Engineer: This site on a troponin C from Planococcus citri mixes exposed leucines and methionines with acidic side chains. How does a nanobody cover the greasy surface while accommodating the charges?

The target sequence is: MELLSKDQIRILKRAFETLDTSKKGVISVEDLGSILDTLGQHQNDQTLKELVASVDRNGKGTLTFEELCELGVKFMGEEEEDLDKMRDELREAFRLYDREGDGYITTEVLKEILQELDPNLSYSDLEQIIEEVDADGSGTVDFDEFMEMMMG

The starting nanobody is: QVQLVESGGGLVQAGDSLRLACAASGILFVLYNMGWFRQAPGKEREYIARILNLPGLTYYADSVKGRYTISRDNAKNTAYLQMNSLKPEDTANYYCAAARSSEGLMFVEGYDYWGQGTQVTVSS

The predicted pose of the binder on its target:
Amino acid sequence: MELLSKDQIRILKRAFETLDTSKKGVISVEDLGSILDTLGQHQNDQTLKELVASVDRNGKGTLTFEELCELGVKFMGEEEEDLDKMRDELREAFRLYDREGDGYITTEVLKEILQELDPNLSYSDLEQIIEEVDADGSGTVDFDEFMEMMMG
Amino acid sequence: QVQLVESGGGLVQAGDSLRLACAASGILFVLYNMGWFRQAPGKEREYIARILNLPGLTYYADSVKGRYTISRDNAKNTAYLQMNSLKPEDTANYYCAAARSSEGLMFVEGYDYWGQGTQVTVSS
Repeated sequence: MELLSKDQIRILKRAFETLDTSKKGVISVEDLGSILDTLGQHQNDQTLKELVASVDRNGKGTLTFEELCELGVKFMGEEEEDLDKMRDELREAFRLYDREGDGYITTEVLKEILQELDPNLSYSDLEQIIEEVDADGSGTVDFDEFMEMMMG
Repeated sequence: QVQLVESGGGLVQAGDSLRLACAASGILFVLYNMGWFRQAPGKEREYIARILNLPGLTYYADSVKGRYTISRDNAKNTAYLQMNSLKPEDTANYYCAAARSSEGLMFVEGYDYWGQGTQVTVSS
């Protein structure tokens, strides 16, 4: 089961390659400990060995990149559920203002949505957001453009 | 030109509280996710917390969960880190960071811009 996004996999790959200095295609229990420490998730040596053993198909007490990704689901799966919730909340906000169901809203309506989502936005912030999203001057924003602006 | 400027660091005693601020310029702050990391001497930079741009979801490293609170004030283009019940092991240089993408924000590689850091020293 792959519950990690492409970006999450790419970032784990960079961390793996940074630690696999000898380029053997594996990292140690100590290396896993270093990754978890940088995530603020310190684990004692026994727990680290148990984590490695849970995915270690090599039987050598080390991790391949694929095995690191399997453990990564435990560290990052909560983030994916929250991102899905975020997408749903943004979709609901968009739907409430797209009353005709046209699949787009005006930039004036976008300002209303943004203020409902974050009442602390200044008028200057709103104008800058509109300029960013409506670069072609159409005066409208479809759902995909709205989602890309908000989520990156 | 993008600038993130941390402030609020200093010397405090164990058990004290401190509030760090990260003032941003040169970005459309409301669209950026903000994070805090720290680096003790001789160690790698450690993830602490992040706050998403909307709807303002917050996440914390286990090492600080329950003691630290991240927040943001979009009107001031500023992110904050409230640090309570400080311990000597919290001594580090604290960095804020900004990212347009909402993914991979537990990792330094997930961020586009970084501040220069502010020192927090907690004496026993």

Analyst: We can compare mutants with the template, meaning the best design so far. Every structure and outcome here is computed, and none is measured. Numbering is sequential along each chain and follows no antibody scheme.

Engineer: What about Leu31Gly + Leu54Gly? Leu31 in CDR1 touches target Ile129 and Met149, and Leu54 in CDR2 touches target Asp118 and Met150.

Analyst: The mutant ranks lower, with no reliable bound structure. Losing both side chains probably uncovers hydrophobic surface, though their effects can't be separated.

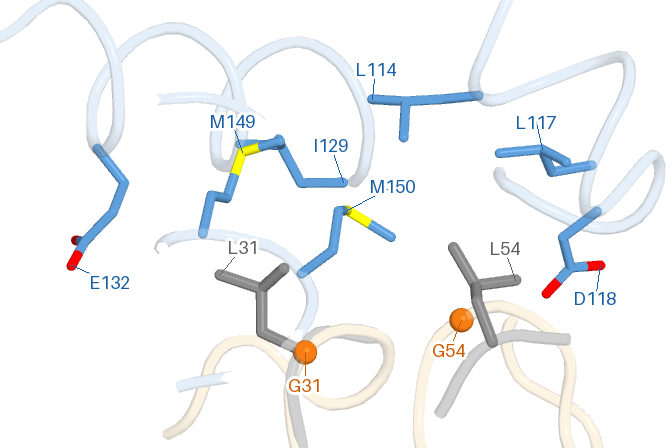
Leu31Gly + Leu54Gly overlaid on the template's pose near target Ile129, Met149 and Met150, with old side chains gray, new ones orange and target residues blue. Throughout, dashed lines are the polar contacts of just the one model drawn; the text counts only contacts that most of the models share.

Engineer: And Arg50His + Glu109Phe? Arg50 in CDR2 forms a salt bridge with target Glu79, while Glu109 in CDR3 grazes target Ile11 and Arg14.

Analyst: That is predicted to weaken binding, and the docking becomes uncertain. Shorter, mostly neutral histidine would struggle to keep the bridge, but the phenylalanine could also be responsible.

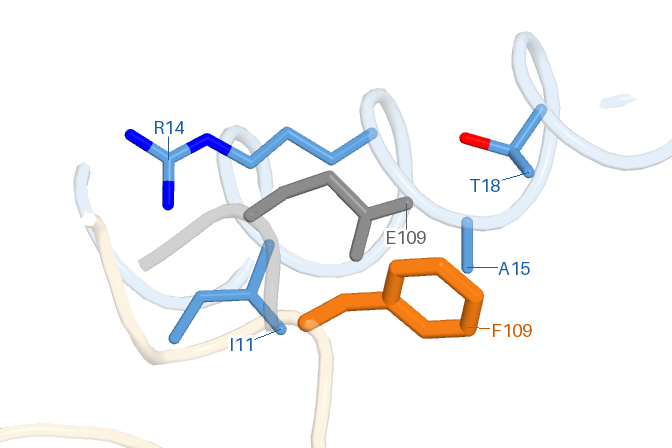
Glu109Phe beside target Ile11, Arg14, Ala15 and Thr18.

Engineer: How does Leu54Asn + Arg100Pro fare? Leu54 lies against target Asp118 and Met150. Arg100 in CDR3 pairs with target Glu132 and hydrogen-bonds to the Met149 backbone.

Analyst: It ranks worse and has no dependable placement. Proline supplies neither charge nor hydrogen-bond donor, and asparagine may suit the methionine poorly.

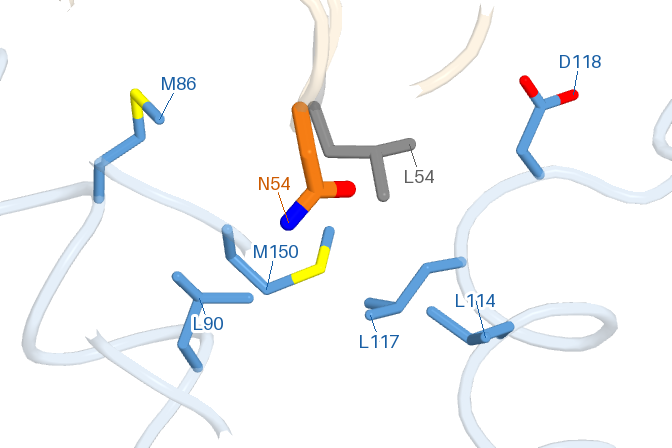
Leu54Asn overlaid on the template's pose near target Leu117, Asp118 and Met150.

Engineer: Take Arg100Asn + Met106Val, changing that same arginine and a CDR3 methionine resting on target Met76.

Analyst: This is a poorer predicted binder, again without a convincing complex. Both replacements shorten the reach. The loss of Arg100 is a recurring suspect, though neither mutant isolates it.

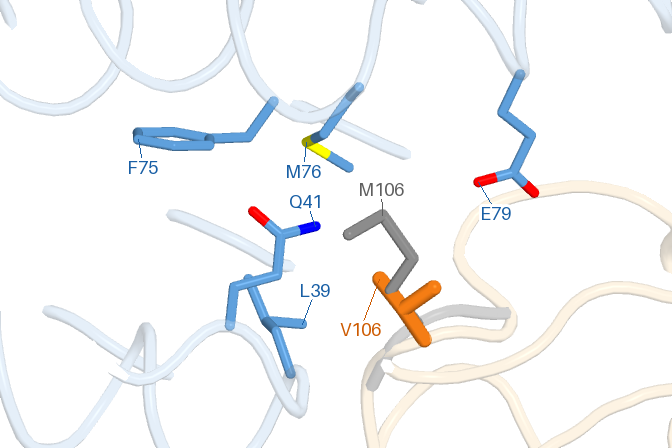
Mutant side chain Met106Val near target Leu39, Gln41 and Met76.

Engineer: What does Leu31Asn do alone, where leucine meets target Ile129 and Met149?

Analyst: It ranks about level, so the template stays. Asn31 hydrogen-bonds to target Glu132. Elsewhere, binder Met106 gains target Gln41 and binder Val30 loses target Leu121. A polar bond seems able to offset lost packing here.

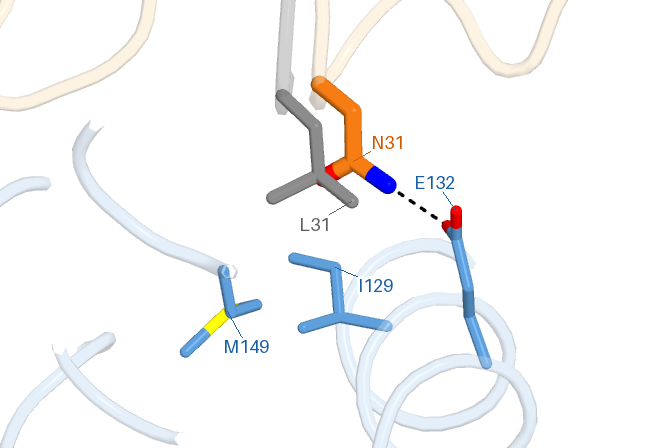
Leu31Asn among target Ile129, Glu132 and Met149.

Engineer: And Leu28Phe, in CDR1, where leucine leans on target Gln128 and Ile129?

Analyst: The mutant ranks lower and cannot be placed with confidence. A rigid ring may be too bulky against this helix.

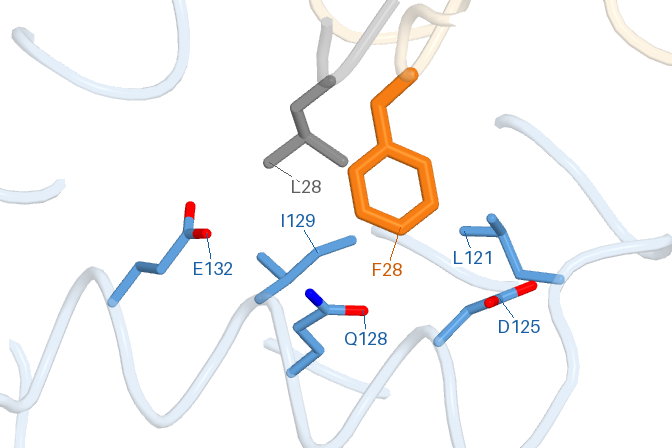
Leu28Phe beside target Asp125, Gln128 and Ile129.

Engineer: Consider Glu103Gly in CDR3. The glutamate hydrogen-bonds to target Ser5, forms a salt bridge with Arg87, and touches Leu83 and the like-charged Asp7.

Analyst: This is predicted to strengthen binding and becomes the template. Gly103 only brushes target Glu79 and Leu83. Binder Tyr59 leaves target Asp82 to touch Glu78 and hydrogen-bond to Gln41. Relief of repulsion from Asp7, or extra loop freedom, may outweigh the lost bonds.

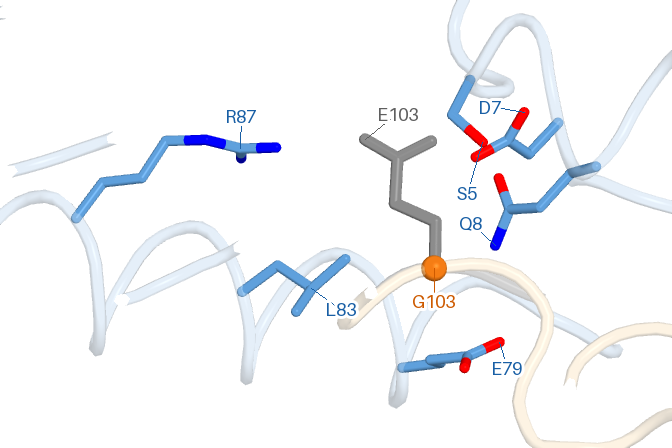
Glu103Gly near target Ser5, Asp7, Leu83 and Arg87.

Engineer: What about Leu54Ile, at the contact with target Asp118 and Met150?

Analyst: The ranking is essentially unchanged, and the template keeps leucine. Ile54 holds on to target Met150 and trades Asp118 for Leu117, suggesting that either aliphatic shape fits.

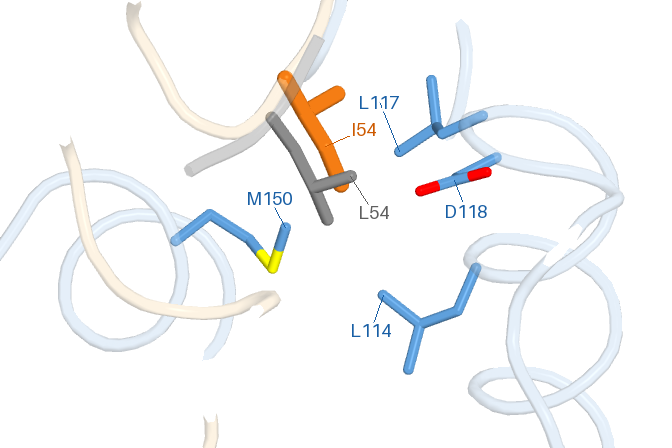
Leu54Ile near target Leu117, Asp118 and Met150.

Engineer: And Pro55Val + Met106Gly? In this template, Pro55 in CDR2 touches target Glu89, and Met106 touches target Leu39 and Glu79.

Analyst: The pair ranks worse, with no trustworthy binding geometry. Removing methionine plausibly leaves a gap, though valine's share is unknown.

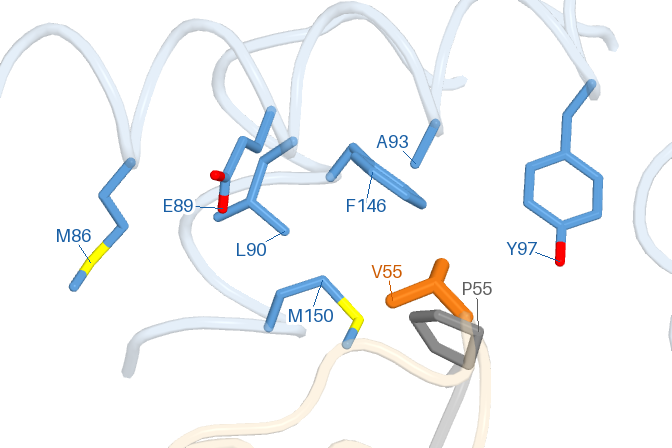
Pro55Val near target Met86, Glu89 and Leu90.

Engineer: Leu52 in CDR2 just skims target Met86. What happens with Leu52Ile?

Analyst: Binding is predicted to weaken. Ile52 sits more firmly against Met86, but binder Leu57 loses target Asp82, and binder Tyr59 returns to Asp82 from Gln41 and Glu78. Branching near the backbone may disturb the neighbors.

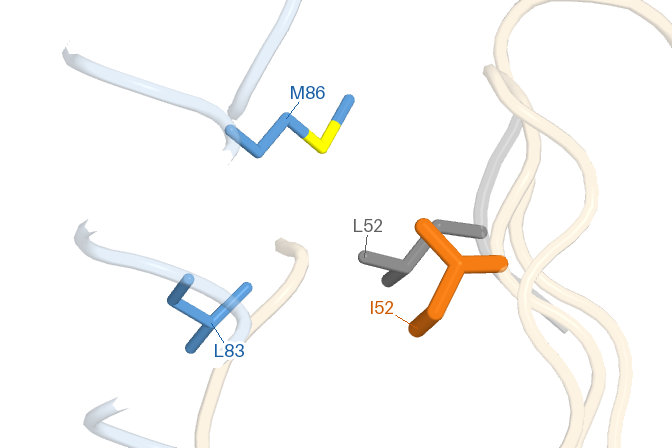
Leu52Ile beside target Leu83 and Met86.

Engineer: What of Ser102Leu in CDR3? The serine nestles against target Met151 and hydrogen-bonds to its backbone, and their main chains also pair.

Analyst: It ranks far lower, and no credible complex emerges. Leucine lacks the hydroxyl and probably crowds the close approach that main-chain pairing needs.

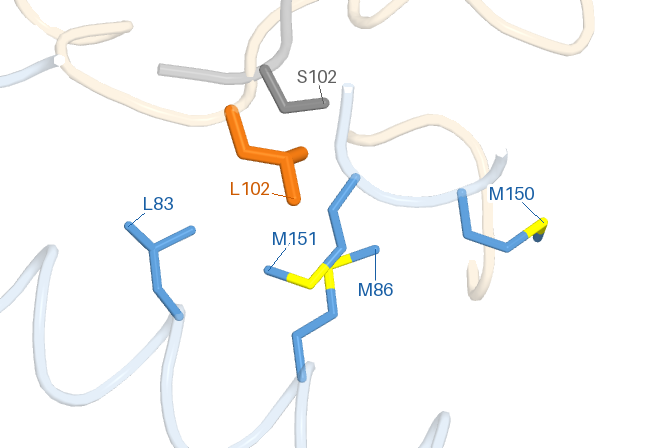
Ser102Leu near target Met86, Met150 and Met151.

Engineer: How about Leu54Phe + Met106Gly? Leu54 meets target Asp118 and Met150, and Met106 meets target Leu39 and Glu79.

Analyst: A poorer predicted binder results, its position unresolved. Both mutants carrying Met106Gly fall back, which casts suspicion on the glycine without clearing the phenylalanine.

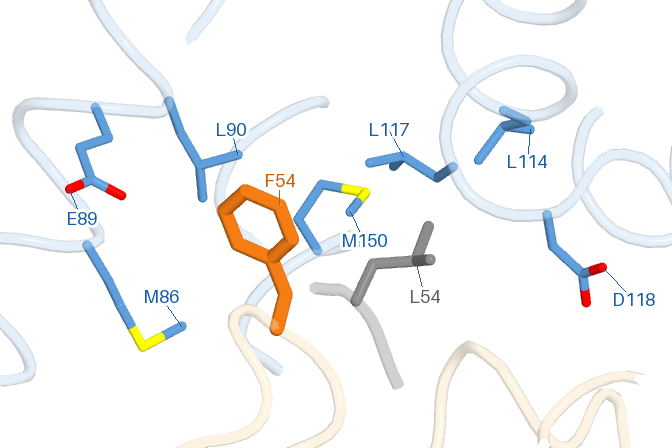
Leu54Phe among target Met86, Leu90, Leu117 and Met150.

Engineer: And Leu28Ile + Ser101Thr? Leu28 touches target Gln128 and Ile129, while Ser101 in CDR3 lightly contacts target Asp7, Met151 and Gly152.

Analyst: Together they rank lower. Ile28 keeps only Gln128, and Thr101 remains peripheral. Binder Arg50 loses a salt bridge to target Asp82, and binder Tyr59 loses target Gln41 and Glu78. The whole binder may shift, but neither replacement can be singled out.

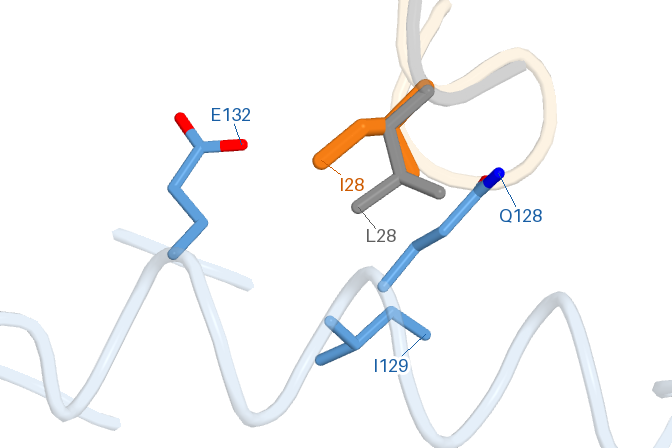
Leu28Ile beside target Gln128, Ile129 and Glu132.

Engineer: What does Ser101Leu do alone, at that light contact with target Asp7, Met151 and Gly152?

Analyst: It ranks worse, leaving the bound arrangement uncertain. A greasy side chain probably fits badly between an aspartate and the target's chain end.

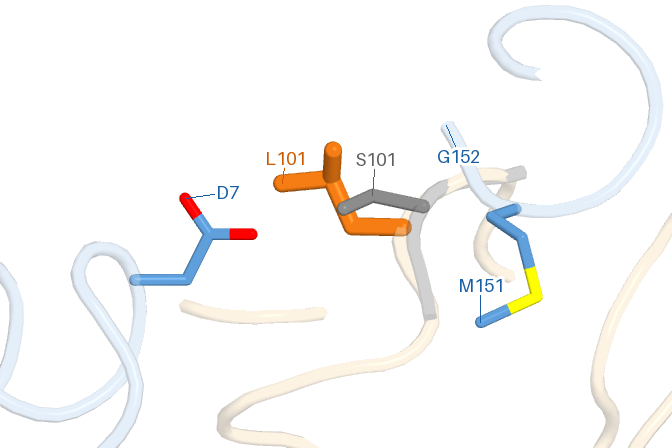
Ser101Leu near target Asp7, Met151 and Gly152.

Engineer: Take Leu28Ile + Pro55Gly, with Leu28 against target Gln128 and Ile129, and Pro55 against target Glu89.

Analyst: This is a better predicted binder and the new template. Ile28 retains both partners, while Gly55 makes no lasting contact. In the framework, Tyr47 moves its backbone hydrogen bond from target Thr38 to Gly40, and Glu44 gains target Asp37. Glycine may let CDR2 relax and the binder reseat. Since Ile28 also appears in a lower-ranking mutant, its own value is unclear.

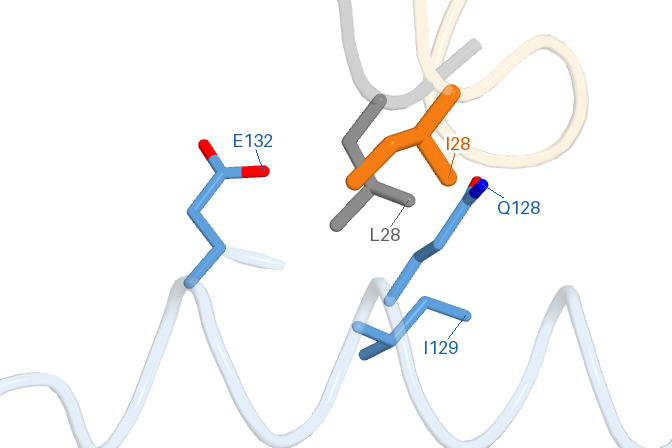
Leu28Ile near target Gln128, Ile129 and Glu132.

Engineer: And Asn53Leu in CDR2, where asparagine hydrogen-bonds to the backbone of target Met150?

Analyst: That ranks lower. Leu53 merely grazes target Asp118 and Met150. Binder Val30 and Leu31 gain contacts, but Ile28 loses target Ile129, and Ser102 loses its main-chain pairing with target Met151. The asparagine's bond likely helps hold this region in register.

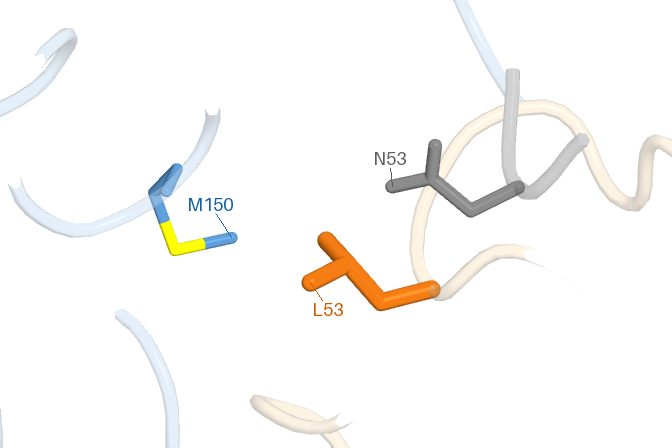
Asn53Leu beside target Met150.

Engineer: What about Val30Phe + Ser101Arg? Val30 in CDR1 touches target Leu121, and Ser101 now hydrogen-bonds to target Asp7.

Analyst: The mutant ranks higher and takes over as template. Phe30 spreads across target Leu114, Leu117, Asp118 and Leu121. Arg101 forms a salt bridge with target Asp7, despite the like charge of target Arg10 nearby. Fuller hydrophobic coverage and charge pairing are both plausible causes, and neither is isolated.

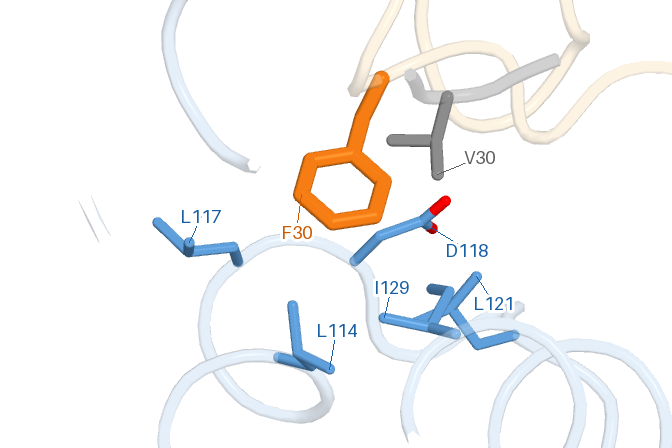
Val30Phe among target Leu114, Leu117, Asp118 and Leu121.

Engineer: Which design is best overall?

Analyst: That last one, carrying Leu28Ile + Val30Phe + Pro55Gly + Ser101Arg + Glu103Gly. It ranks far better than the start, although its predicted interface is only moderately confident.

Its sequence is: QVQLVESGGGLVQAGDSLRLACAASGIIFFLYNMGWFRQAPGKEREYIARILNLGGLTYYADSVKGRYTISRDNAKNTAYLQMNSLKPEDTANYYCAAARRSGGLMFVEGYDYWGQGTQVTVSS

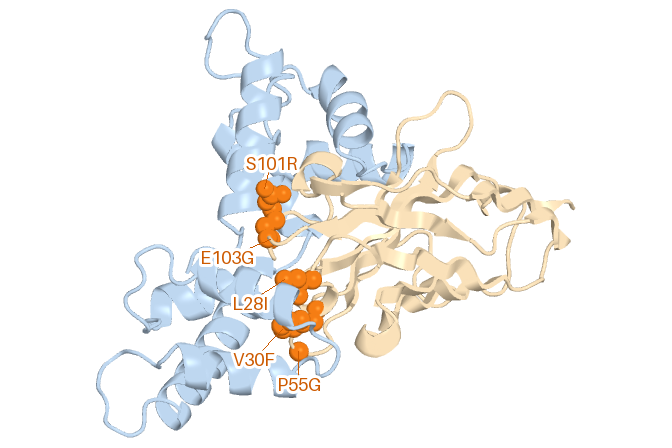
The final complex, with the target pale blue, the binder pale orange and side chains differing from the start as orange spheres.

Engineer: So what does this target want from a binder?

Analyst: The predictions favor hydrophobic side chains on its greasy patches: an aliphatic residue at binder position 28 by target Ile129, leucine or isoleucine at 54 by target Met150, and leucine at 52 by target Met86. Binder Met106 and Phe107 cover the region around target Met76, although Phe107 is never varied.

They also favor keeping the polar anchors. Binder Asn53 and the small Ser102 bond to the target backbone at Met150 and Met151, while binder Arg50 and Arg100 pair with target Glu79 and Glu132. Position 31 tolerates leucine or asparagine.

Glycine is favored over glutamate at 103, near target Asp7. Phe30 with Arg101, and Ile28 with Gly55, are supported only as pairs. The predictions argue against a ring at 28, isoleucine at 52, and leucine at 53, 101 or especially 102. Less certainly, they discourage shortening Met106 or giving up the arginines at 50 and 100.